The target was a CinA C-terminal domain-containing protein from Sphingopyxis.

Target sequence: MSSDPIGARLAELAGRVADGDIRFATAESCTGGQLAAALAGHSALGSHLERGYVVYSVDAKCEMLGISRALAERSQGVGTSVTAALAEAALDKSRADVAIAITGFCGPQEDDEEVGLVHLACAVHGRGILSRTCHFGEIGRRAVLDVAVAEALTMLCEAVPNATVAD

Starting minibinder sequence: GMDVEDALEAIYKELGLEFPETTRERKKFKNEKYLFIIEAPEGKYFIPGSELKEYIVTVIDKKTGEERKFLVYEDENGNVRVEELN

In silico complex, binder last:
């Protein structure tokens, strides 16, 4: 396991965006803005962050990003469907080319909540919503947040065309 | 194999929806009724830009949250087929 998976993913993403105009938007629940901060803090990536949303509560998801209350309440703000809706809304309400959303059990878990469950979604105009569900397990809250941010960066890298690959 | 856009187009056709012909047109066109979630089948992760024989597409009514799930696949003759899952 890499000692700095976030740093490694940021370096890779920086290489992929290299002087291009691609813009990112983020919608973060449990990570609380840590993905946006990672992007903004990197000298080569900060200019590529178009905007970030921190939508921690069901109310914030509905009010800031227009998620239907039926959808958000059914999932209690966490799940594949609400995470996909957040990514689409973040893309739609921003000037970004790619949006990424994260929800999961990043706070104290209730008895019926799966420890380390994280949902990610990546939206690119005209390509639908790409979904990824991760089961990180009981590795501690801090570790779950870190690997969730690292996986989100992996998805962003995958969304940006490799300069040496055909269109 | 089919890429993600091929799978999405197949679902639009199955549902009787207009699918824009170019990326520029798709960027302007927004489906206001439905959310389309695209996954590789059976626990696999797909990599954008790759081609697969199958995709799972979940279609969500944005107002109600009602879900419909489809398998989009290439048959033995290379024809793209859509099958609604229960």
């Amino acid at each position: 396991m890499s000692s700095d998976p976030i740093g490694a993913r940021l370096a890779e993403l920086a290489g992929r965006v290299a002087d291009g105009d691609i813009r990112f938007a983020t919608a973060e629940s449990c990570t609380g803005g840590q993905l946006a901060a990672a992007l903004a803090g990197h000298s080569a990536l900060g200019s590529h962050l178009e905007r970030g949303y921190v939508v921690y509560s069901v109310d914030a998801k509905c009010e800031m990003l227009g998620i239907s209350r039926a959808l958000a309440e059914r999932s209690q703000g966490v799940g594949t469907s609400v995470t996909a809706a957040l990514a689409e809304a973040a893309l739609d309400k921003s000037r970004a080319d790619v949006a990424i959303a994260i929800t999961g059990f990043c706070g104290p878990q209730e008895d019926d909540e799966e420890v380390g469950l994280v949902h990610l979604a990546c939206a690119v105009h005209g390509r639908g919503i790409l979904s990824r569900t991760c089961h990180f397990g009981e590795i501690g809250r801090r570790a779950v947040l870190d690997v969730a941010v690292a996986e989100a960066l992996t998805m962003l890298c995958e969304a940006v065309p490799n300069a040496t690959v055909a269109d | 194999g089919m890429d993600v856009e091929d799978a999405l187009e197949a679902i639009y056709k199955e549902l009787g929806l207009e699918f824009p012909e170019t990326t520029r047109e798709r960027k302007k066109f927004k489906n206001e009724k439905y959310l389309f979630i695209i996954e590789a089948p059976e626990g696999k992760y797909f990599i954008p830009g790759s081609e697969l024989k199958e995709y799972i597409v979940t279609v969500i009514d944005k107002k109600t949250g009602e879900e419909r799930k489809f398998l989009v696949y290439e048959d033995e003759n290379g024809n793209v087929r859509v099958e609604e899952l229960n």

All structures and effects on binding described here were computed, with an interface score standing in for experimental measurement.

## Variant 1: Ile60His and Lys63Asn

The binder mutations Ile60His and Lys63Asn together ranked better than the starting design, and this variant became the parent sequence. On the second strand, Ile60 had rested against target Ser81, whereas His60 only grazed target Leu71, Arg74 and Ser81. In the following loop, Asn63 gave up the lysine's faint contacts with target Ser68 and Ala70. The binder also shifted, bringing its Lys30 against target Glu88, and neither mutation could be credited alone.

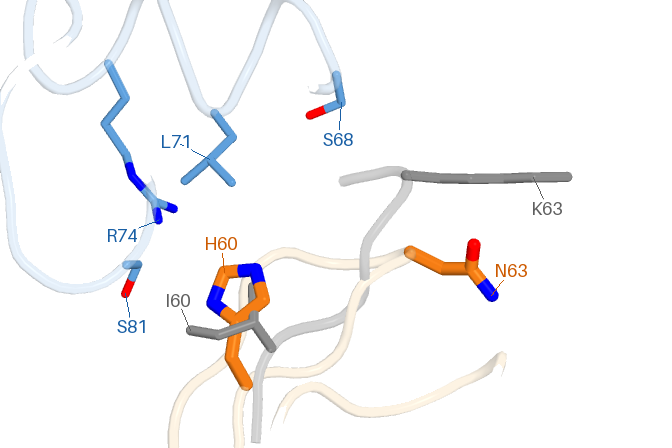
Ile60His and Lys63Asn, with old side chains in gray, new ones in orange, and target Ser68, Leu71, Arg74 and Ser81 in blue. The close-ups each come from a single predicted structure, whose polar contacts are dashed; the text counts only contacts that most of the models share.

## Variant 2: Gly65Lys

Gly65Lys was far inferior to the parent sequence by the score. The glycine, on the binder's third strand, had lightly touched target Arg74, and the variant could not be placed reliably on the target. A lysine may have crowded or repelled that arginine, or disturbed a backbone shape suited to glycine.

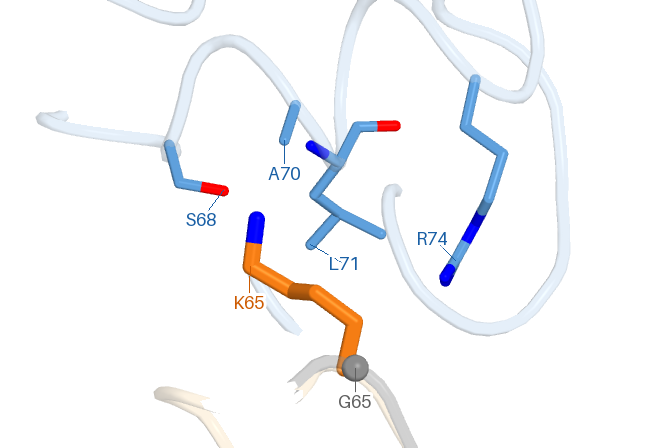
Gly65Lys laid onto the parent's pose, near target Ser68, Ala70, Leu71 and Arg74.

## Variant 3: Arg26Asn

Arg26Asn left the ranking essentially unchanged and was not retained. In the binder's second helix, Arg26 had lain against target Gly126, close to the like charge of target Arg127. Asn26 made no lasting contact, while binder Val4 and Phe29 gained contacts with target Arg127 and His125, respectively. Any relief of repulsion may have been offset by lost packing.

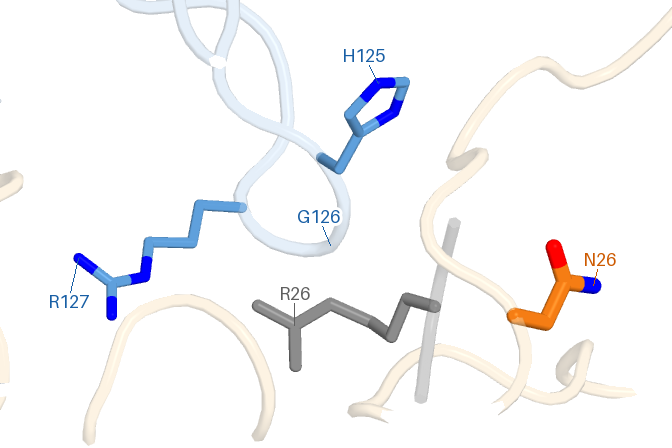
Arg26Asn beside target His125, Gly126 and Arg127.

## Variant 4: Leu35Val and Pro48Val

Combining Leu35Val with Pro48Val produced a variant that ranked far worse. Leu35, on the binder's first strand, had nestled among target Ala84, Ala85, Glu88 and Ile129, and the loop residue Pro48 had met target Pro161 and Asn162. No dependable binding arrangement was predicted. Valine may have been too short to fill the leucine's site, although losing the rigid proline could also have been responsible.

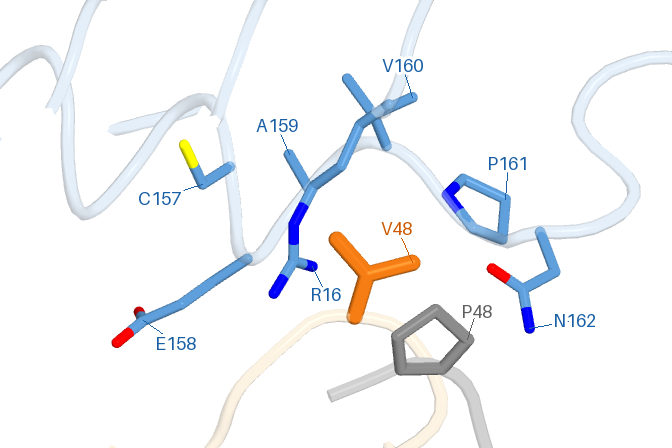
Pro48Val overlaid on the parent's pose, with target Arg16 and Cys157 through Asn162.

## Variant 5: Arg26Leu and Pro48Thr

With Arg26Leu and Pro48Thr, the design ranked about level with the parent sequence, which was kept. Leu26 only brushed target His125 and Gly126, and Thr48 lost the proline's contacts. Binder Val4 reached target Arg127, while binder Lys30 ceased packing against target Glu88. Neither original side chain therefore appeared essential in this background, which cast more suspicion on Leu35Val in the preceding variant.

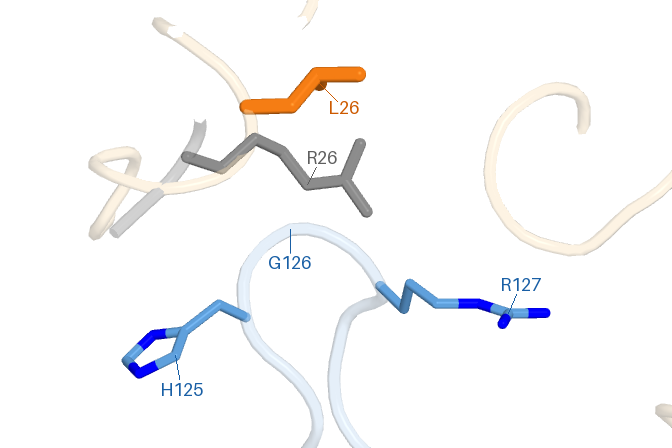
Arg26Leu next to target His125, Gly126 and Arg127.

## Variant 6: Phe46Leu

Phe46Leu was comparable to the parent sequence by the score and was not adopted. This binder loop position exchanged a backbone hydrogen bond to target Arg16 for nonpolar contact with target Leu130, and binder His60 settled against target Leu71. The gains and the loss may have roughly cancelled.

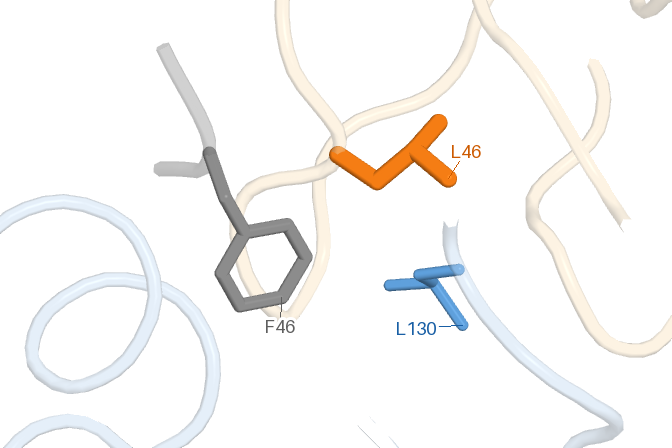
Phe46Leu near target Leu130, with the old binder laid onto the new pose.

## Variant 7: Glu5Leu and Thr23Pro

The pair Glu5Leu and Thr23Pro was superior by the score, and both mutations entered the parent sequence. In the binder's first helix, Glu5 had lacked a stable partner, whereas Leu5 lay against target Arg127, plausibly along the nonpolar part of its side chain. Position 23, in the second helix, made no persistent contact before or after, though proline could have acted through the fold. The binder repositioned, its Pro48 gaining target Glu158 and its Lys30 losing packing with target Glu88. The two mutations' contributions were not separated.

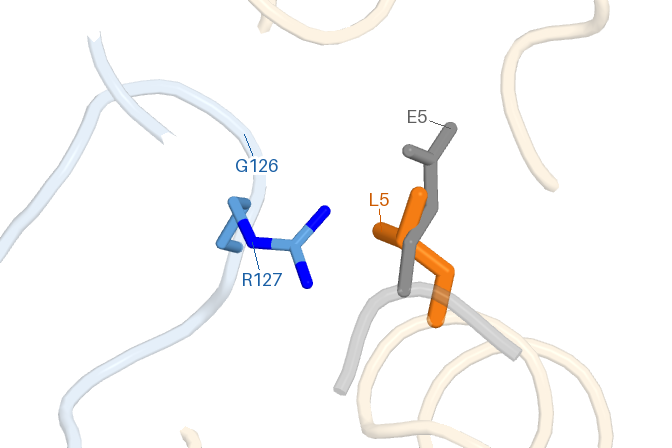
Glu5Leu alongside target Gly126 and Arg127.

## Variant 8: Ile38Thr and Phe46Leu

Ile38Thr with Phe46Leu ranked worse than the new parent sequence. On the binder's first strand, Thr38 preserved the backbone hydrogen bonds to target Ile129 and Ser131, and both mutated positions still contacted target Leu130. Contact with target Glu158 passed from binder Pro48 to Tyr45. Since Phe46Leu had been neutral, albeit on an earlier parent, the likelier cause was a smaller, polar threonine beside the target's hydrophobic leucine.

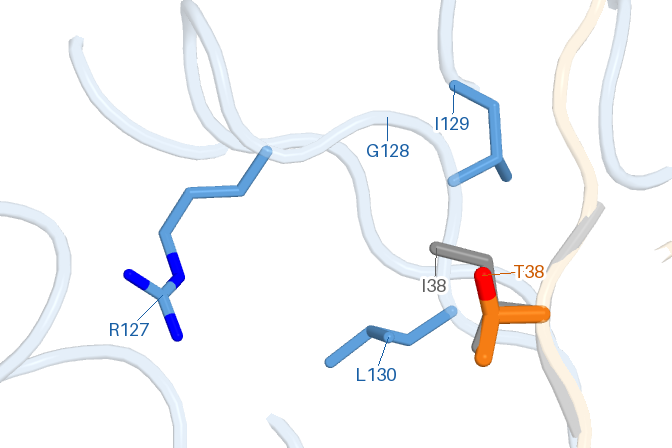
Ile38Thr with target Arg127, Gly128, Ile129 and Leu130.

## Variant 9: Phe46Pro

Phe46Pro ranked better and was carried forward. Like the phenylalanine, Pro46 sat against target Leu130, but its surroundings changed: binder Ile47 now met target Glu158, Pro48 reached target Leu130, and Lys27 touched target Val165. Packing was lost between binder Glu39 and target Ser131, and between binder Pro48 and target Pro161. Because leucine had also reached Leu130 without benefit, proline probably helped by constraining the loop backbone into a better fit.

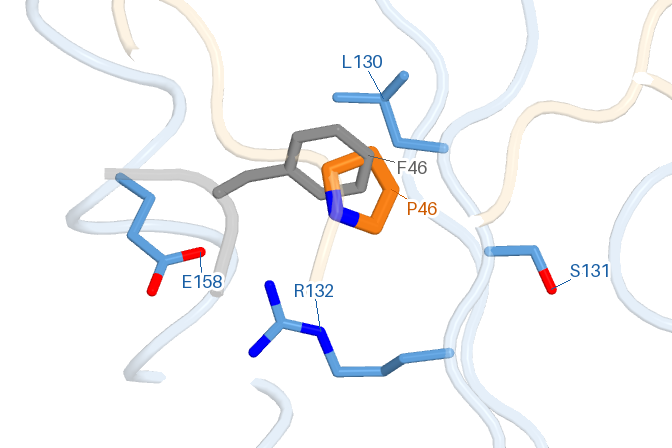
Phe46Pro among target Leu130, Ser131, Arg132 and Glu158.

## Variant 10: Tyr45Leu and Ile47Val

The loop mutations Tyr45Leu and Ile47Val were jointly inferior by the score and were discarded. Leu45 kept the tyrosine's contact with target Arg132 and added target Met155 and Glu158, while Val47 remained against Glu158. Binder Glu39 regained target Ser131, but packing was lost from binder Lys27 to target Val165 and from binder Pro48 to target Asn162. The additional partners at position 45 thus did not ensure a higher rank.

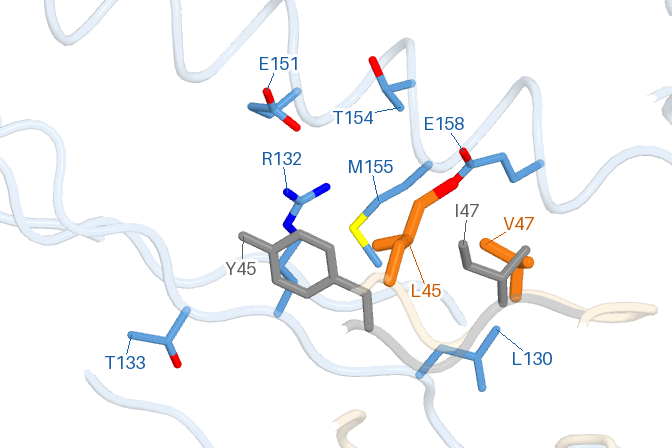
Tyr45Leu and Ile47Val facing target residues including Arg132, Met155 and Glu158.

## Variant 11: Ile47Val

On its own, Ile47Val ranked about the same as the parent sequence, so isoleucine stayed. Valine maintained the contact with target Glu158, and binder Lys27 again lost target Val165. This implicated Tyr45Leu in the previous decline, perhaps because an aromatic ring suits the flat, charged end of target Arg132 better than leucine does.

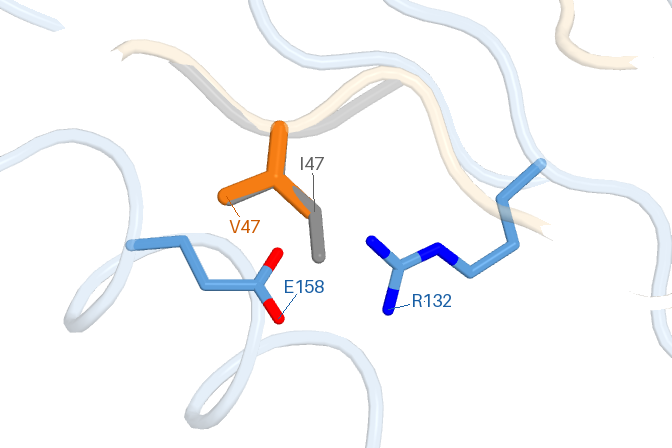
Ile47Val near target Arg132 and Glu158.

## Variant 12: Glu39Ile

By the score, Glu39Ile was far inferior. Glu39, on the binder's first strand, had only skimmed target Thr80 and Ser131, yet the variant yielded no trustworthy model of the complex. Such slight contacts did not explain so large a decline.

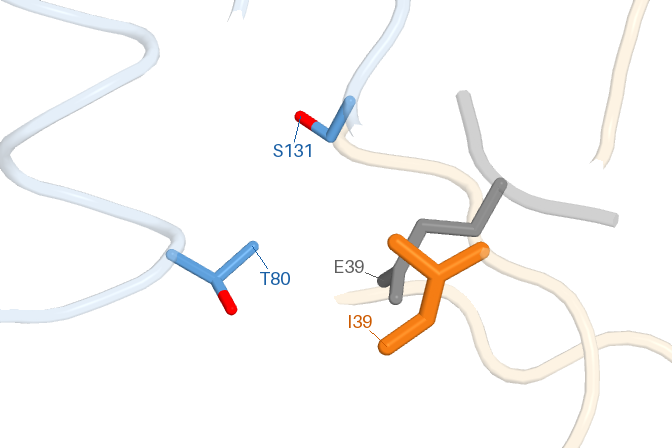
Glu39Ile beside target Thr80 and Ser131.

## Variant 13: Ile38Leu and Tyr45Leu

The variant carrying Ile38Leu and Tyr45Leu ranked worse. Leu38 retained the backbone pairing with target Ile129 and Ser131 but leaned on target Gly128 in place of Leu130, which also lost contact with binder Pro46. Leu45 still met target Arg132. Poorer coverage of Leu130 was a plausible cost, although Tyr45Leu was already suspect.

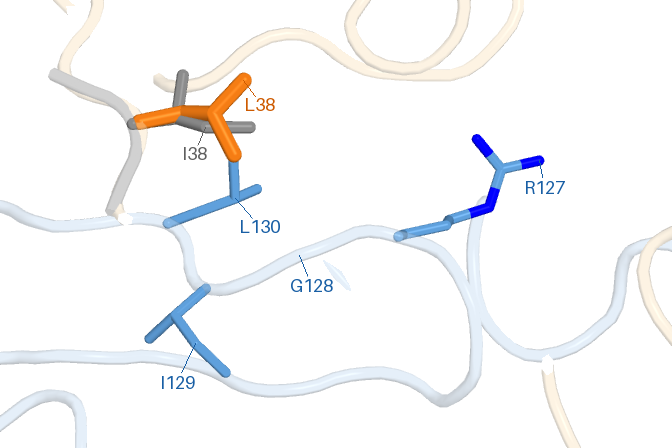
Ile38Leu along target Arg127, Gly128, Ile129 and Leu130.

## Variant 14: Leu35Glu and Ile38Trp

Introduced together, Leu35Glu and Ile38Trp ranked far worse. The original binder residues had covered target Ala84, Ala85, Glu88, Ile129 and Leu130, and without them the binder's placement became uncertain. Glutamate would have put a charge in a largely nonpolar site beside the like-charged Glu88, and tryptophan may have been too bulky for the paired strands. Either could have sufficed.

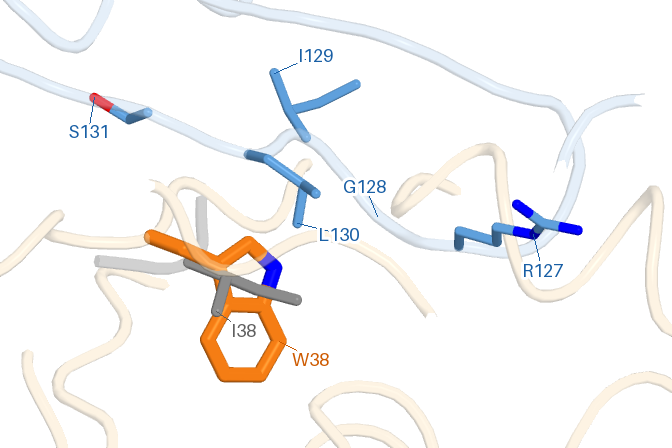
Ile38Trp superimposed on the parent's pose, with target Arg127 through Ser131.

## Variant 15: Ile38Leu and Pro48Ile

Ile38Leu combined with Pro48Ile was inferior by the score, leaving the parent sequence in place. Leu38 again traded target Leu130 for Gly128. Ile48 kept its contacts with target Leu130 and Asn162, including the backbone hydrogen bond to the latter, and exchanged target Glu158 for Val124, Arg127 and Ala159. The repeated decline with Leu38 suggested a preference for isoleucine's shape, though that mutation was never tested alone.

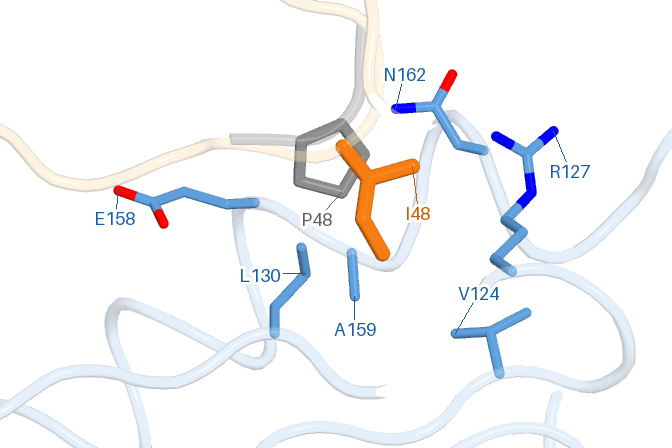
Pro48Ile amid target Val124, Arg127, Leu130, Glu158, Ala159 and Asn162.

## The resulting design and the target's preferences

Variant 9 was the best overall, carrying Glu5Leu, Thr23Pro, Phe46Pro, Ile60His and Lys63Asn. It ranked far better than the starting design, and its interface was predicted with confidence.

Final sequence: GMDVLDALEAIYKELGLEFPETPRERKKFKNEKYLFIIEAPEGKYPIPGSELKEYIVTVHDKNTGEERKFLVYEDENGNVRVEELN

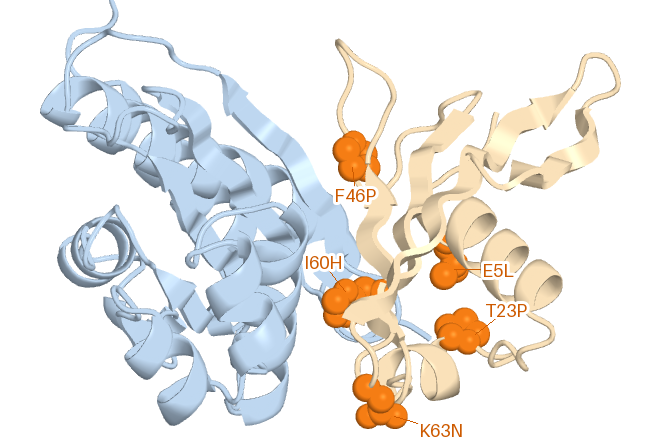
The whole final complex, with the target in pale blue, the binder in pale orange and side chains that differ from the start as orange spheres.

The predictions favored a binder whose first strand paired with target Ile129 and Ser131 through the backbones of Phe36 and Ile38. Nonpolar side chains flanked this pairing, with Leu35 and Ile37 against the target helix around Ala84, and Ile38 on target Leu130. The adjoining binder loop fared best with tyrosine at 45 against target Arg132, prolines at 46 and 48 around target Leu130, and isoleucine or valine at 47 against target Glu158.

Around this core, binder Val4, Leu8 and His60 added packing, while Lys30, Lys62 and Glu67 formed modelled salt bridges with target Asp92, Glu88 and Arg74, respectively, although these bridges were never tested by mutation. Binder position 26 appeared tolerant. The predictions disfavored lysine in place of Gly65, isoleucine in place of Glu39, and every combination that replaced Leu35, Ile38 or Tyr45, even with another hydrophobic residue.